# Designing a minibinder for a plant deaminase domain

The target is a CMP/dCMP-type deaminase domain-containing protein from Mesangiospermae.

Target sequence: MEEAKVVESKDGTISVASAFAGHQEAVQDRDHKFLSKAVEEAYRGVDCGDGGPFGAVVVRNDEVVVSCHNMVLKHTDPTAHAEVTAIREACKKLGKIELSDCEIYASCEPCPMCFGAVHLSRIKVCFISHSSYNK

Starting binder, the first template: NKKKKKKKKRIKSYKFLIKLNLDIFKHSKKKIKKSGDKNSYVKYELRYVKTKLKRLIKRLIKVLKEN

Structure prediction before any mutation:
């Protein structure tokens, strides 16, 4: 089915789980899969007190390279956003300063600083709401 | 047709992202109330999330009006 089915209850109320019965359909979508992982990481960061509610996932060849969250509080560093942390960790893990074969998925639209980091690393941004991103 | 399919995928993705970010926003507000002393910075960051949610909703409305 090309679109998610919304299931209405008998009183016209749409249950959140039923409205997201297409959650399995969204998980079949590659972009939604990795966006969900970024949001999961945001939850972890907030729950452990590391920083604000932001997560990021770097992907290469359909495999997660790193999964990171905002570390501003833990590192006492106002620039330790999820995206910057993820780019740094991905570069370390892959031994490269250029990530042009990778995509980054962020739970929230990157700020101007984080877009600068994206530009410098050449990583592809997969934030779906950004109308001008390449793929 | 192909163009309708792509628009539908965009709408689905915006709704998905809005729902997920709304849920994390609510969760974070509850955590701040419990924690006490971290609330000034995390509260500031929640304003940023709220602003981005408003922007996502605006973009969704714009896409829904396109044909």
């Amino acid at each position: 089915m090309e679109e998610a089915k919304v299931v209405e209850s008998k009183d016209g109320t749409i249950s959140v789980a039923s409205a997201f019965a297409g959650h399995q359909e969204a998980v079949q979508d590659r972009d939604h899969k990795f966006l969900s992982k970024a949001v999961e990481e945001a939850y972890r960061g907030v729950d452990c007190g590391d920083g604000g509610p932001f997560g990021a996932v770097v992907v290469r060849n359909d495999e997660v390279v790193v999964s990171c969250h905002n570390m501003v509080l833990k590192h006492t560093d106002p620039t330790a956003h999820a995206e910057v942390t993820a780019i740094r960790e991905a570069c370390k893990k892959l031994g490269k300063i250029e990530l042009s074969d990778c995509e980054i998925y962020a739970s929230c639209e990157p700020c101007p600083m984080c877009f600068g980091a994206v530009h410098l690393s050449r990583i592809k941004v997969c934030f779906i709401s950004h109308s001008s991103y390449n793929k | 047709n192909k163009k309708k399919k792509k628009k539908k995928k965009r709408i689905k993705s915006y709704k998905f992202l809005i729902k997920l970010n709304l849920d994390i926003f609510k969760h974070s507000k509850k955590k701040i109330k419990k924690s006490g002393d971290k609330n000034s910075y995390v509260k500031y960051e929640l304003r940023y999330v709220k602003t981005k949610l408003k922007r996502l909703i605006k973009r969704l409305i714009k896409v829904l009006k396109e044909n």

Every structure and effect described here comes from computational prediction, not measurement.

## 1. Ser13, Lys19, Ser28 and Tyr48

Problem: The starting binder has no reliable placement on the target. If we mutate its Ser13 to Glu, Lys19 to Arg and Ser28 to Phe in helix 1, and Tyr48 to Leu in helix 2, does predicted binding go down?

Solution: Yes, it drops, and the template stays. There are no trustworthy contacts to explain why.

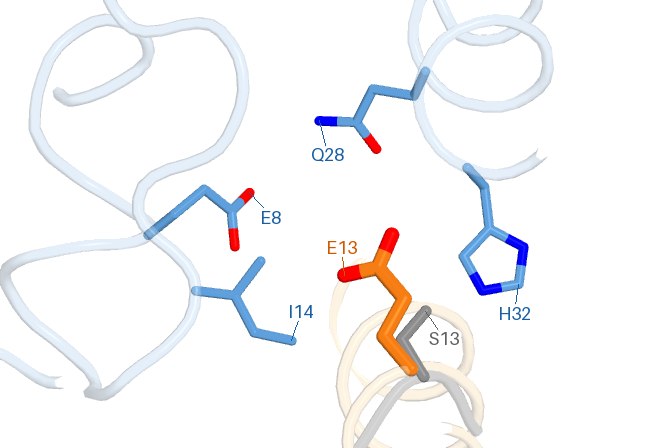
Ser13 to Glu near target Gln28 and His32, with the binders overlaid: old side chain gray, new orange, target residues blue. Here and below, any dashes link polar atoms that lie close in one sampled model; the discussion ignores those that don't recur across predictions.

## 2. Lys5

Problem: Binder Lys5, in helix 1, has no dependable contacts. Does the Lys5 to Gln variant outperform the template in predicted binding?

Solution: No, it is on par. Placement remains uncertain, and the mutation is dropped.

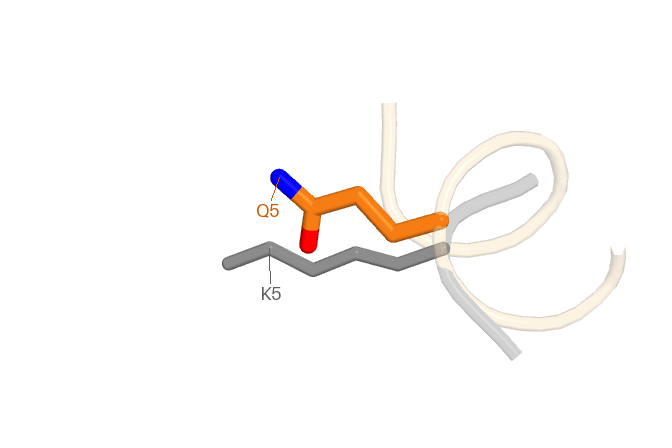
Lys5 to Gln, overlaid, with no target residue close enough to draw.

## 3. Tyr41

Problem: Binder Tyr41, in helix 2, also lacks defined partners. Does Tyr41 to Gln reduce the modelled hold?

Solution: Yes, the modelled hold is reduced, so Tyr41 stays. The uncertain structures offer no explanation.

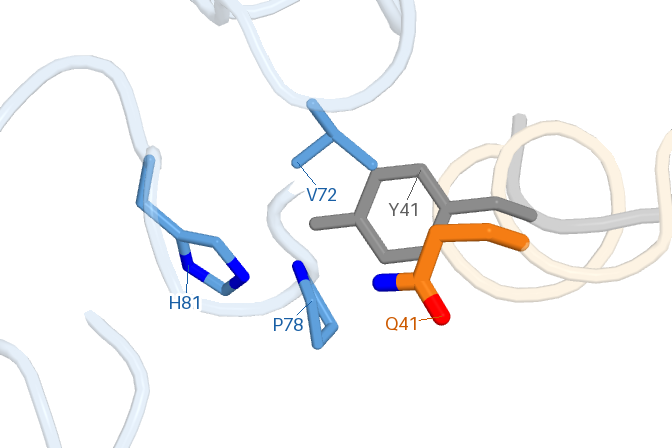
Tyr41 to Gln, overlaid, near target Val72, Pro78 and His81.

## 4. Ile24

Problem: Binder Ile24 sits in helix 1, its partners unknown. Is the Ile24 to Leu variant predicted to hold on more tightly?

Solution: Yes, far more tightly, and it becomes the template. Leu24 nestles against target Val39, Ala42, Tyr43 and Pro53, with a backbone hydrogen bond to Tyr43. Leucine suits helices better than isoleucine, and its shape may better fit this hydrophobic patch.

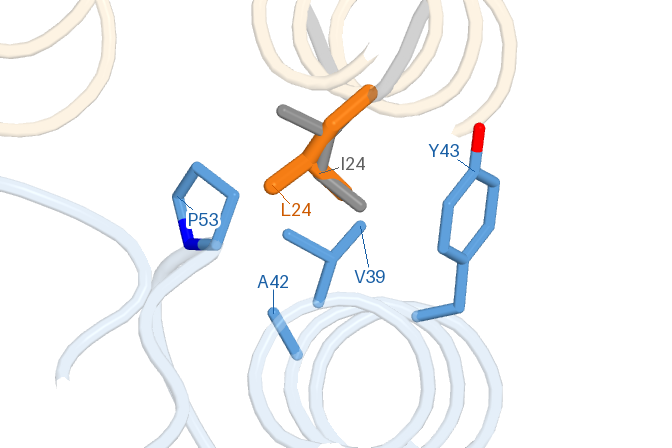
Ile24 to Leu, overlaid, with target Val39, Ala42, Tyr43 and Pro53.

## 5. Lys5, Leu20, Tyr41 and Tyr48

Problem: Binder Lys5 has no lasting contact, while Leu20 touches target Val39 and Tyr41 touches target Val72. Binder Tyr48 lies against target Phe54 and Cys108 and hydrogen-bonds to Glu109's backbone. With Lys5 to Gln, Leu20 to Tyr, Tyr41 to Phe and Tyr48 to Lys, does computed binding fall?

Solution: Yes, steeply, so the template stands. The binder shifts, and its Lys48 only grazes target Phe54 and His81. A charge may suit that largely nonpolar spot poorly, but no mutation is isolated.

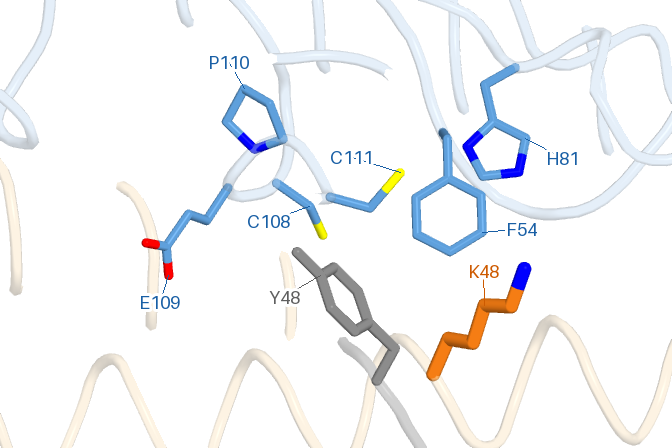
Tyr48 to Lys beside target Phe54, His81, Cys108 and Glu109.

## 6. Lys52

Problem: Binder Lys52, in helix 2, rests on target Cys108 and Glu109, forming a salt bridge with the latter. Is Lys52 to Met predicted to outperform the template?

Solution: No, they are level, and Lys52 stays. Methionine touches both residues without a charge, suggesting that the salt bridge is dispensable.

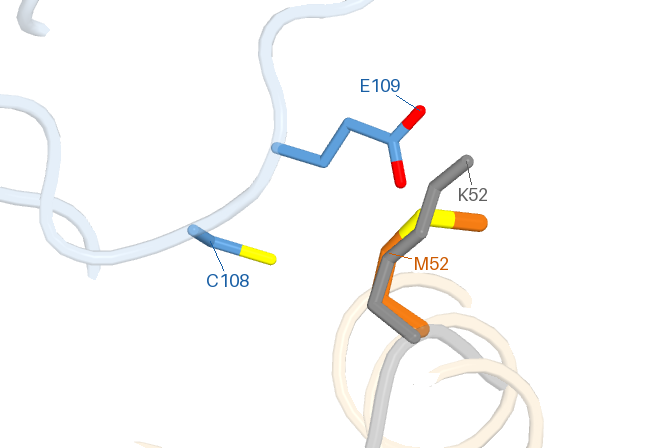
Lys52 to Met with target Cys108 and Glu109.

## 7. Leu46

Problem: Binder Leu46, in helix 2, leans on target Pro53. Does Leu46 to Tyr weaken the predicted hold?

Solution: Yes, severely, so Leu46 stays. The binder can no longer be placed reliably, perhaps because the larger ring does not fit beside target Pro53.

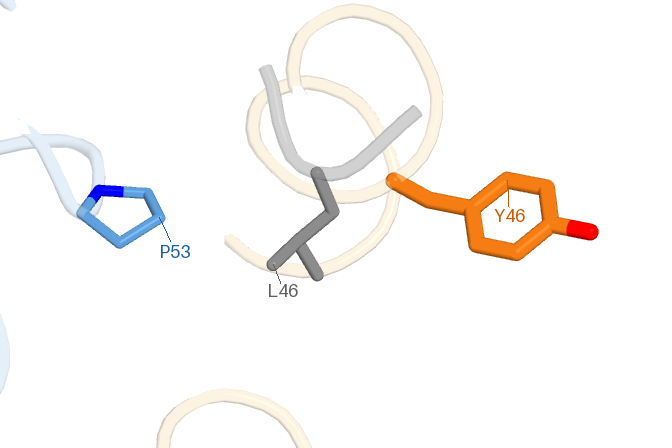
Leu46 to Tyr beside target Pro53.

## 8. Lys52

Problem: Binder Lys52 still meets target Cys108 and Glu109. Does Lys52 to Tyr tighten the modelled grip?

Solution: Seemingly yes, and this variant becomes the template. Tyr52 contacts both residues, plausibly offering them a broader surface. The binder also shifts, gaining hydrogen bonds from Ser13 to target Gln28 and from Tyr14 to the target's Ser129 backbone.

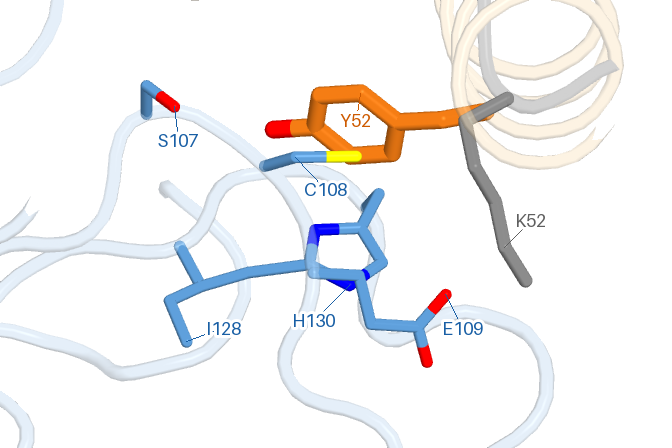
Lys52 to Tyr near target Cys108, Glu109 and Ile128.

## 9. Tyr52

Problem: Binder Tyr52 now covers target Cys108 and Glu109. If we introduce Tyr52 to Leu, does predicted binding go down?

Solution: Yes, sharply, and Tyr52 stays. The binder moves, and Leu52 meets target Ile128 and His130 instead. Branched leucine may lack the reach that lysine, methionine and tyrosine share.

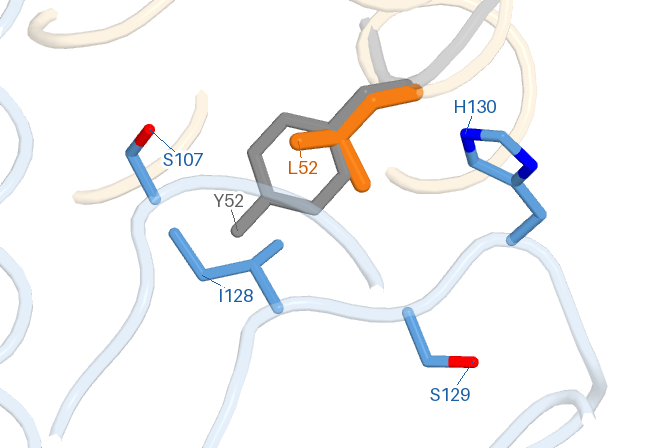
Tyr52 to Leu, overlaid, near target Ile128 and His130.

## 10. Asp23, His27, Glu45 and Arg55

Problem: In binder helix 1, Asp23 makes a backbone hydrogen bond to target Tyr43, and His27 contacts target Tyr43 and Asp47. In helix 2, Glu45 engages target Gly52, Phe54 and Asn70, and Arg55 pairs with target Glu109. Do Asp23 to His, His27 to Tyr, Glu45 to Lys and Arg55 to Glu together improve computed binding?

Solution: No, the variant falls far short and is discarded. Binder positions 23 and 27 keep their contacts, but Lys45 retains only target Phe54, and Glu55 loses the salt bridge. The charge reversals are plausible, unproven causes.

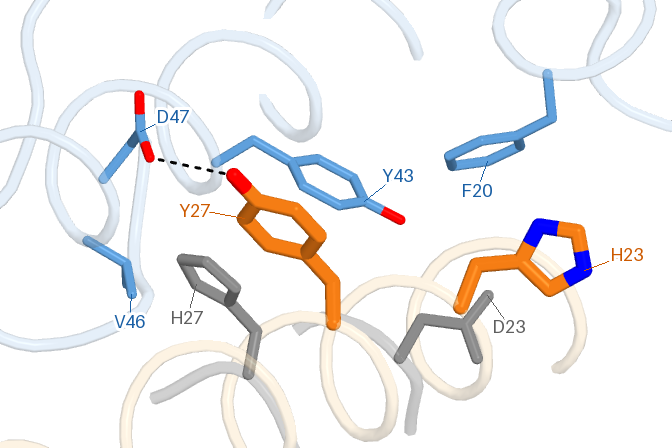
His27 to Tyr and Asp23 to His near target Tyr43 and Asp47.

## 11. Ser13

Problem: Binder Ser13 hydrogen-bonds to target Gln28 and His32. Does Ser13 to His reduce the expected hold?

Solution: No, it is about the same, and the template is unchanged. His13 bonds to and presses against target His32 but loses Gln28, possibly an even trade.

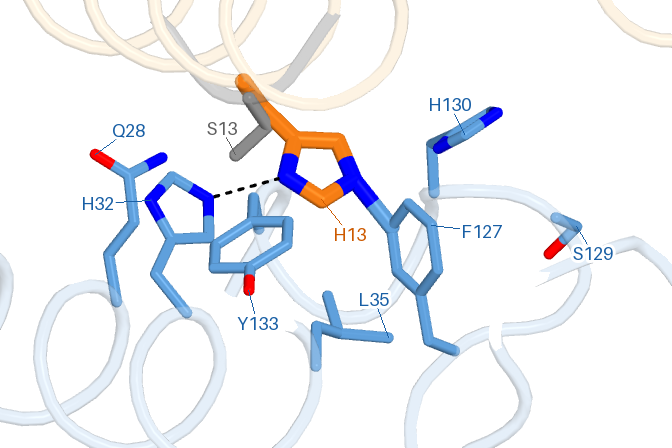
Ser13 to His near target Gln28, His32 and Leu35.

## 12. Glu45

Problem: Binder Glu45 lies against target Gly52 and Phe54, hydrogen-bonding to Asn70 and the Gly52 backbone. Is the Glu45 to Lys variant predicted to grip more tightly?

Solution: No, its predicted grip loosens, so Glu45 stays. The binder shifts, and Lys45 keeps only target Phe54. An acidic side chain probably suits this loop better.

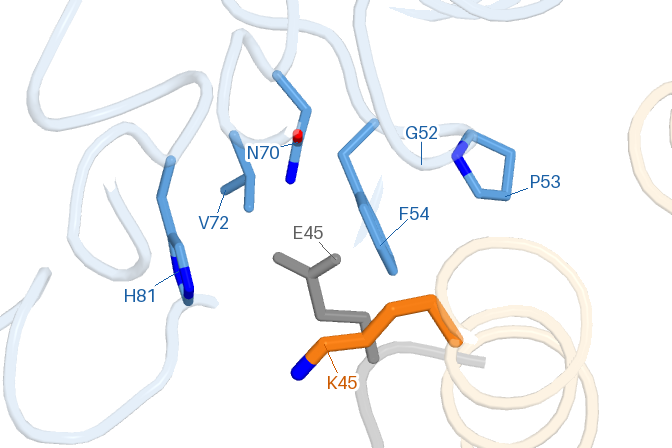
Glu45 to Lys near target Gly52, Phe54 and Asn70.

## 13. Tyr48

Problem: Binder Tyr48 touches target Phe54 and Cys108 and hydrogen-bonds to the Glu109 and Cys111 backbones. With Tyr48 to Leu, does modelled binding drop?

Solution: No, it holds steady, though the template keeps Tyr48. Leu48 contacts only target Phe54, suggesting that hydrophobic contact matters more here than the hydrogen bonds.

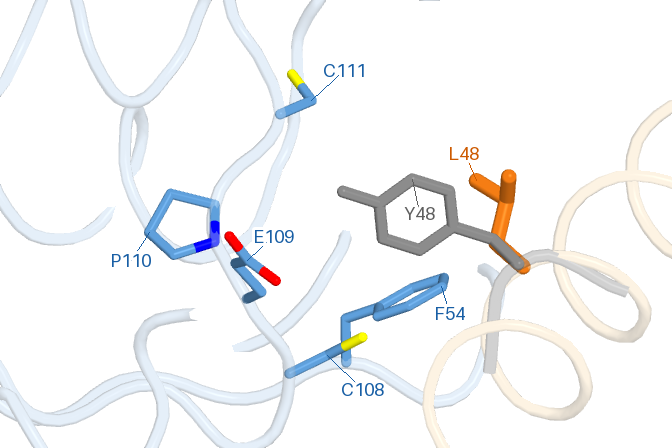
Tyr48 to Leu beside target Phe54, Cys108, Glu109 and Cys111.

## 14. Lys9, Ser13 and Glu45

Problem: Binder Lys9, in helix 1, contacts target Gln28; Ser13 bonds to target Gln28 and His32; Glu45 meets target Gly52, Phe54 and Asn70. Does combining Lys9 to Leu, Ser13 to His and Glu45 to Asp beat the template in predicted binding?

Solution: Yes, and all three carry forward. Leu9 reaches target Gln24 and Glu25, His13 lies against target His32 and Ile128, and Asp45 stays on target Gly52 and Phe54. Added packing may help, although His13 alone changes little and the other two are not tested separately.

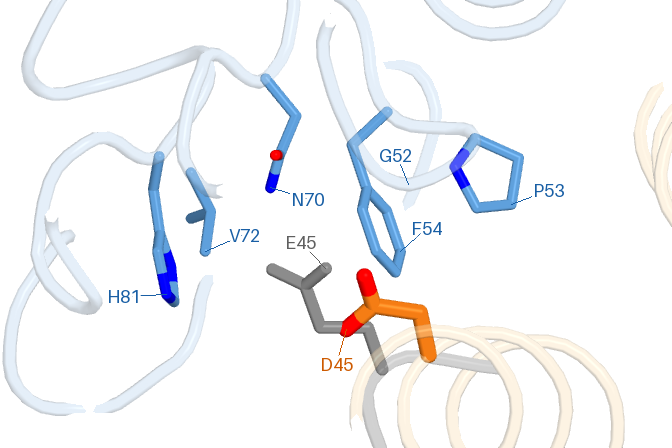
Glu45 to Asp near target Gly52, Phe54 and Asn70.

## 15. Lys5, Lys12, Ile32 and Val49

Problem: In binder helix 1, Lys5 brushes target Ala21 and Glu25, Lys12 forms a salt bridge with target Asp29, and Ile32 lacks a consistent partner. In helix 2, Val49 touches target Phe54. Do Lys5 to Leu, Lys12 to Arg, Ile32 to Phe and Val49 to Leu reduce the computed hold?

Solution: No, the computed hold becomes firmer, giving a new template. Leu5 meets target Phe20, Ala21 and Gln24, while Arg12 keeps the bridge and hydrogen-bonds to target Gln28. Phe32 reaches target Val46, and Leu49 spans target Pro53 and Phe54. Wider hydrophobic coverage probably helps, but the credit belongs to the group.

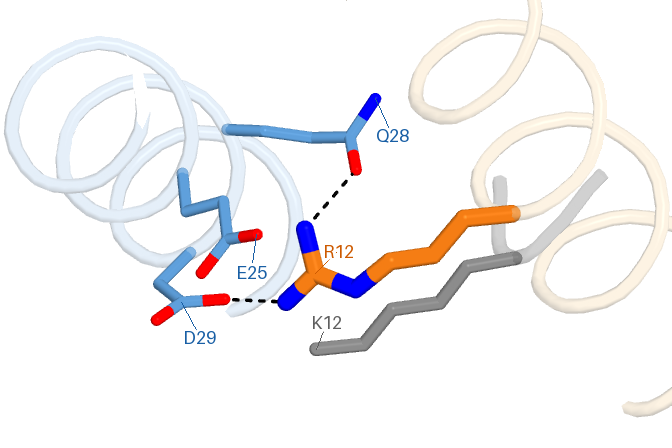
Lys12 to Arg with target Glu25, Gln28 and Asp29.

## 16. Lys30

Problem: Binder Lys30, in helix 1, makes no persistent target contact. Does Lys30 to Arg tighten the predicted grip?

Solution: Seemingly not; it stays similar, and Lys30 remains. Arginine finds no steady partner either, which likely explains the result.

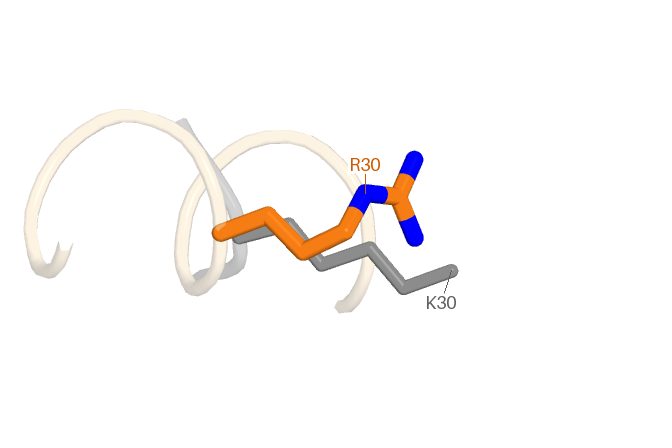
Lys30 to Arg, with no target residue close enough to draw.

## What the predictions favor

The best design is variant 15, which also carries the mutations of variants 4, 8 and 14: NKKKLKKKLRIRHYKFLIKLNLDLFKHSKKKFKKSGDKNSYVKYDLRYLKTYLKRLIKRLIKVLKEN

It has a confidently modelled interface and is predicted to bind far better than the start.

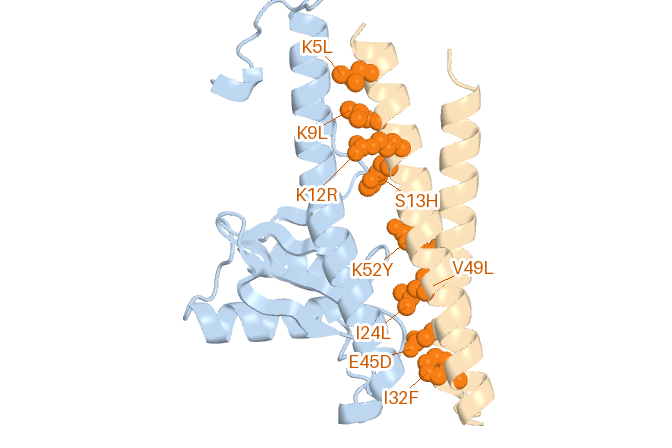
The final complex, with the target pale blue, the binder pale orange and side chains that differ from the start as orange spheres.

The predictions favor a hydrophobic center. The clearest evidence supports binder Leu24 against target Ala42, Tyr43 and Pro53, and binder Tyr52 against target Cys108 and Glu109. Binder position 45 appears to prefer an acid beside target Gly52, while position 48 accepts tyrosine or leucine against target Phe54.

Support for binder Leu5, Leu9, Arg12 and His13 along the target's Phe20 to His32 stretch comes only from combined mutations, as does support for binder Phe32 and Leu49.

In the binder, the predictions argue against isoleucine at 24, lysine at 45, tyrosine replacing leucine at 46 and leucine at 52, and less certainly against lysine at 48 or glutamate at 55.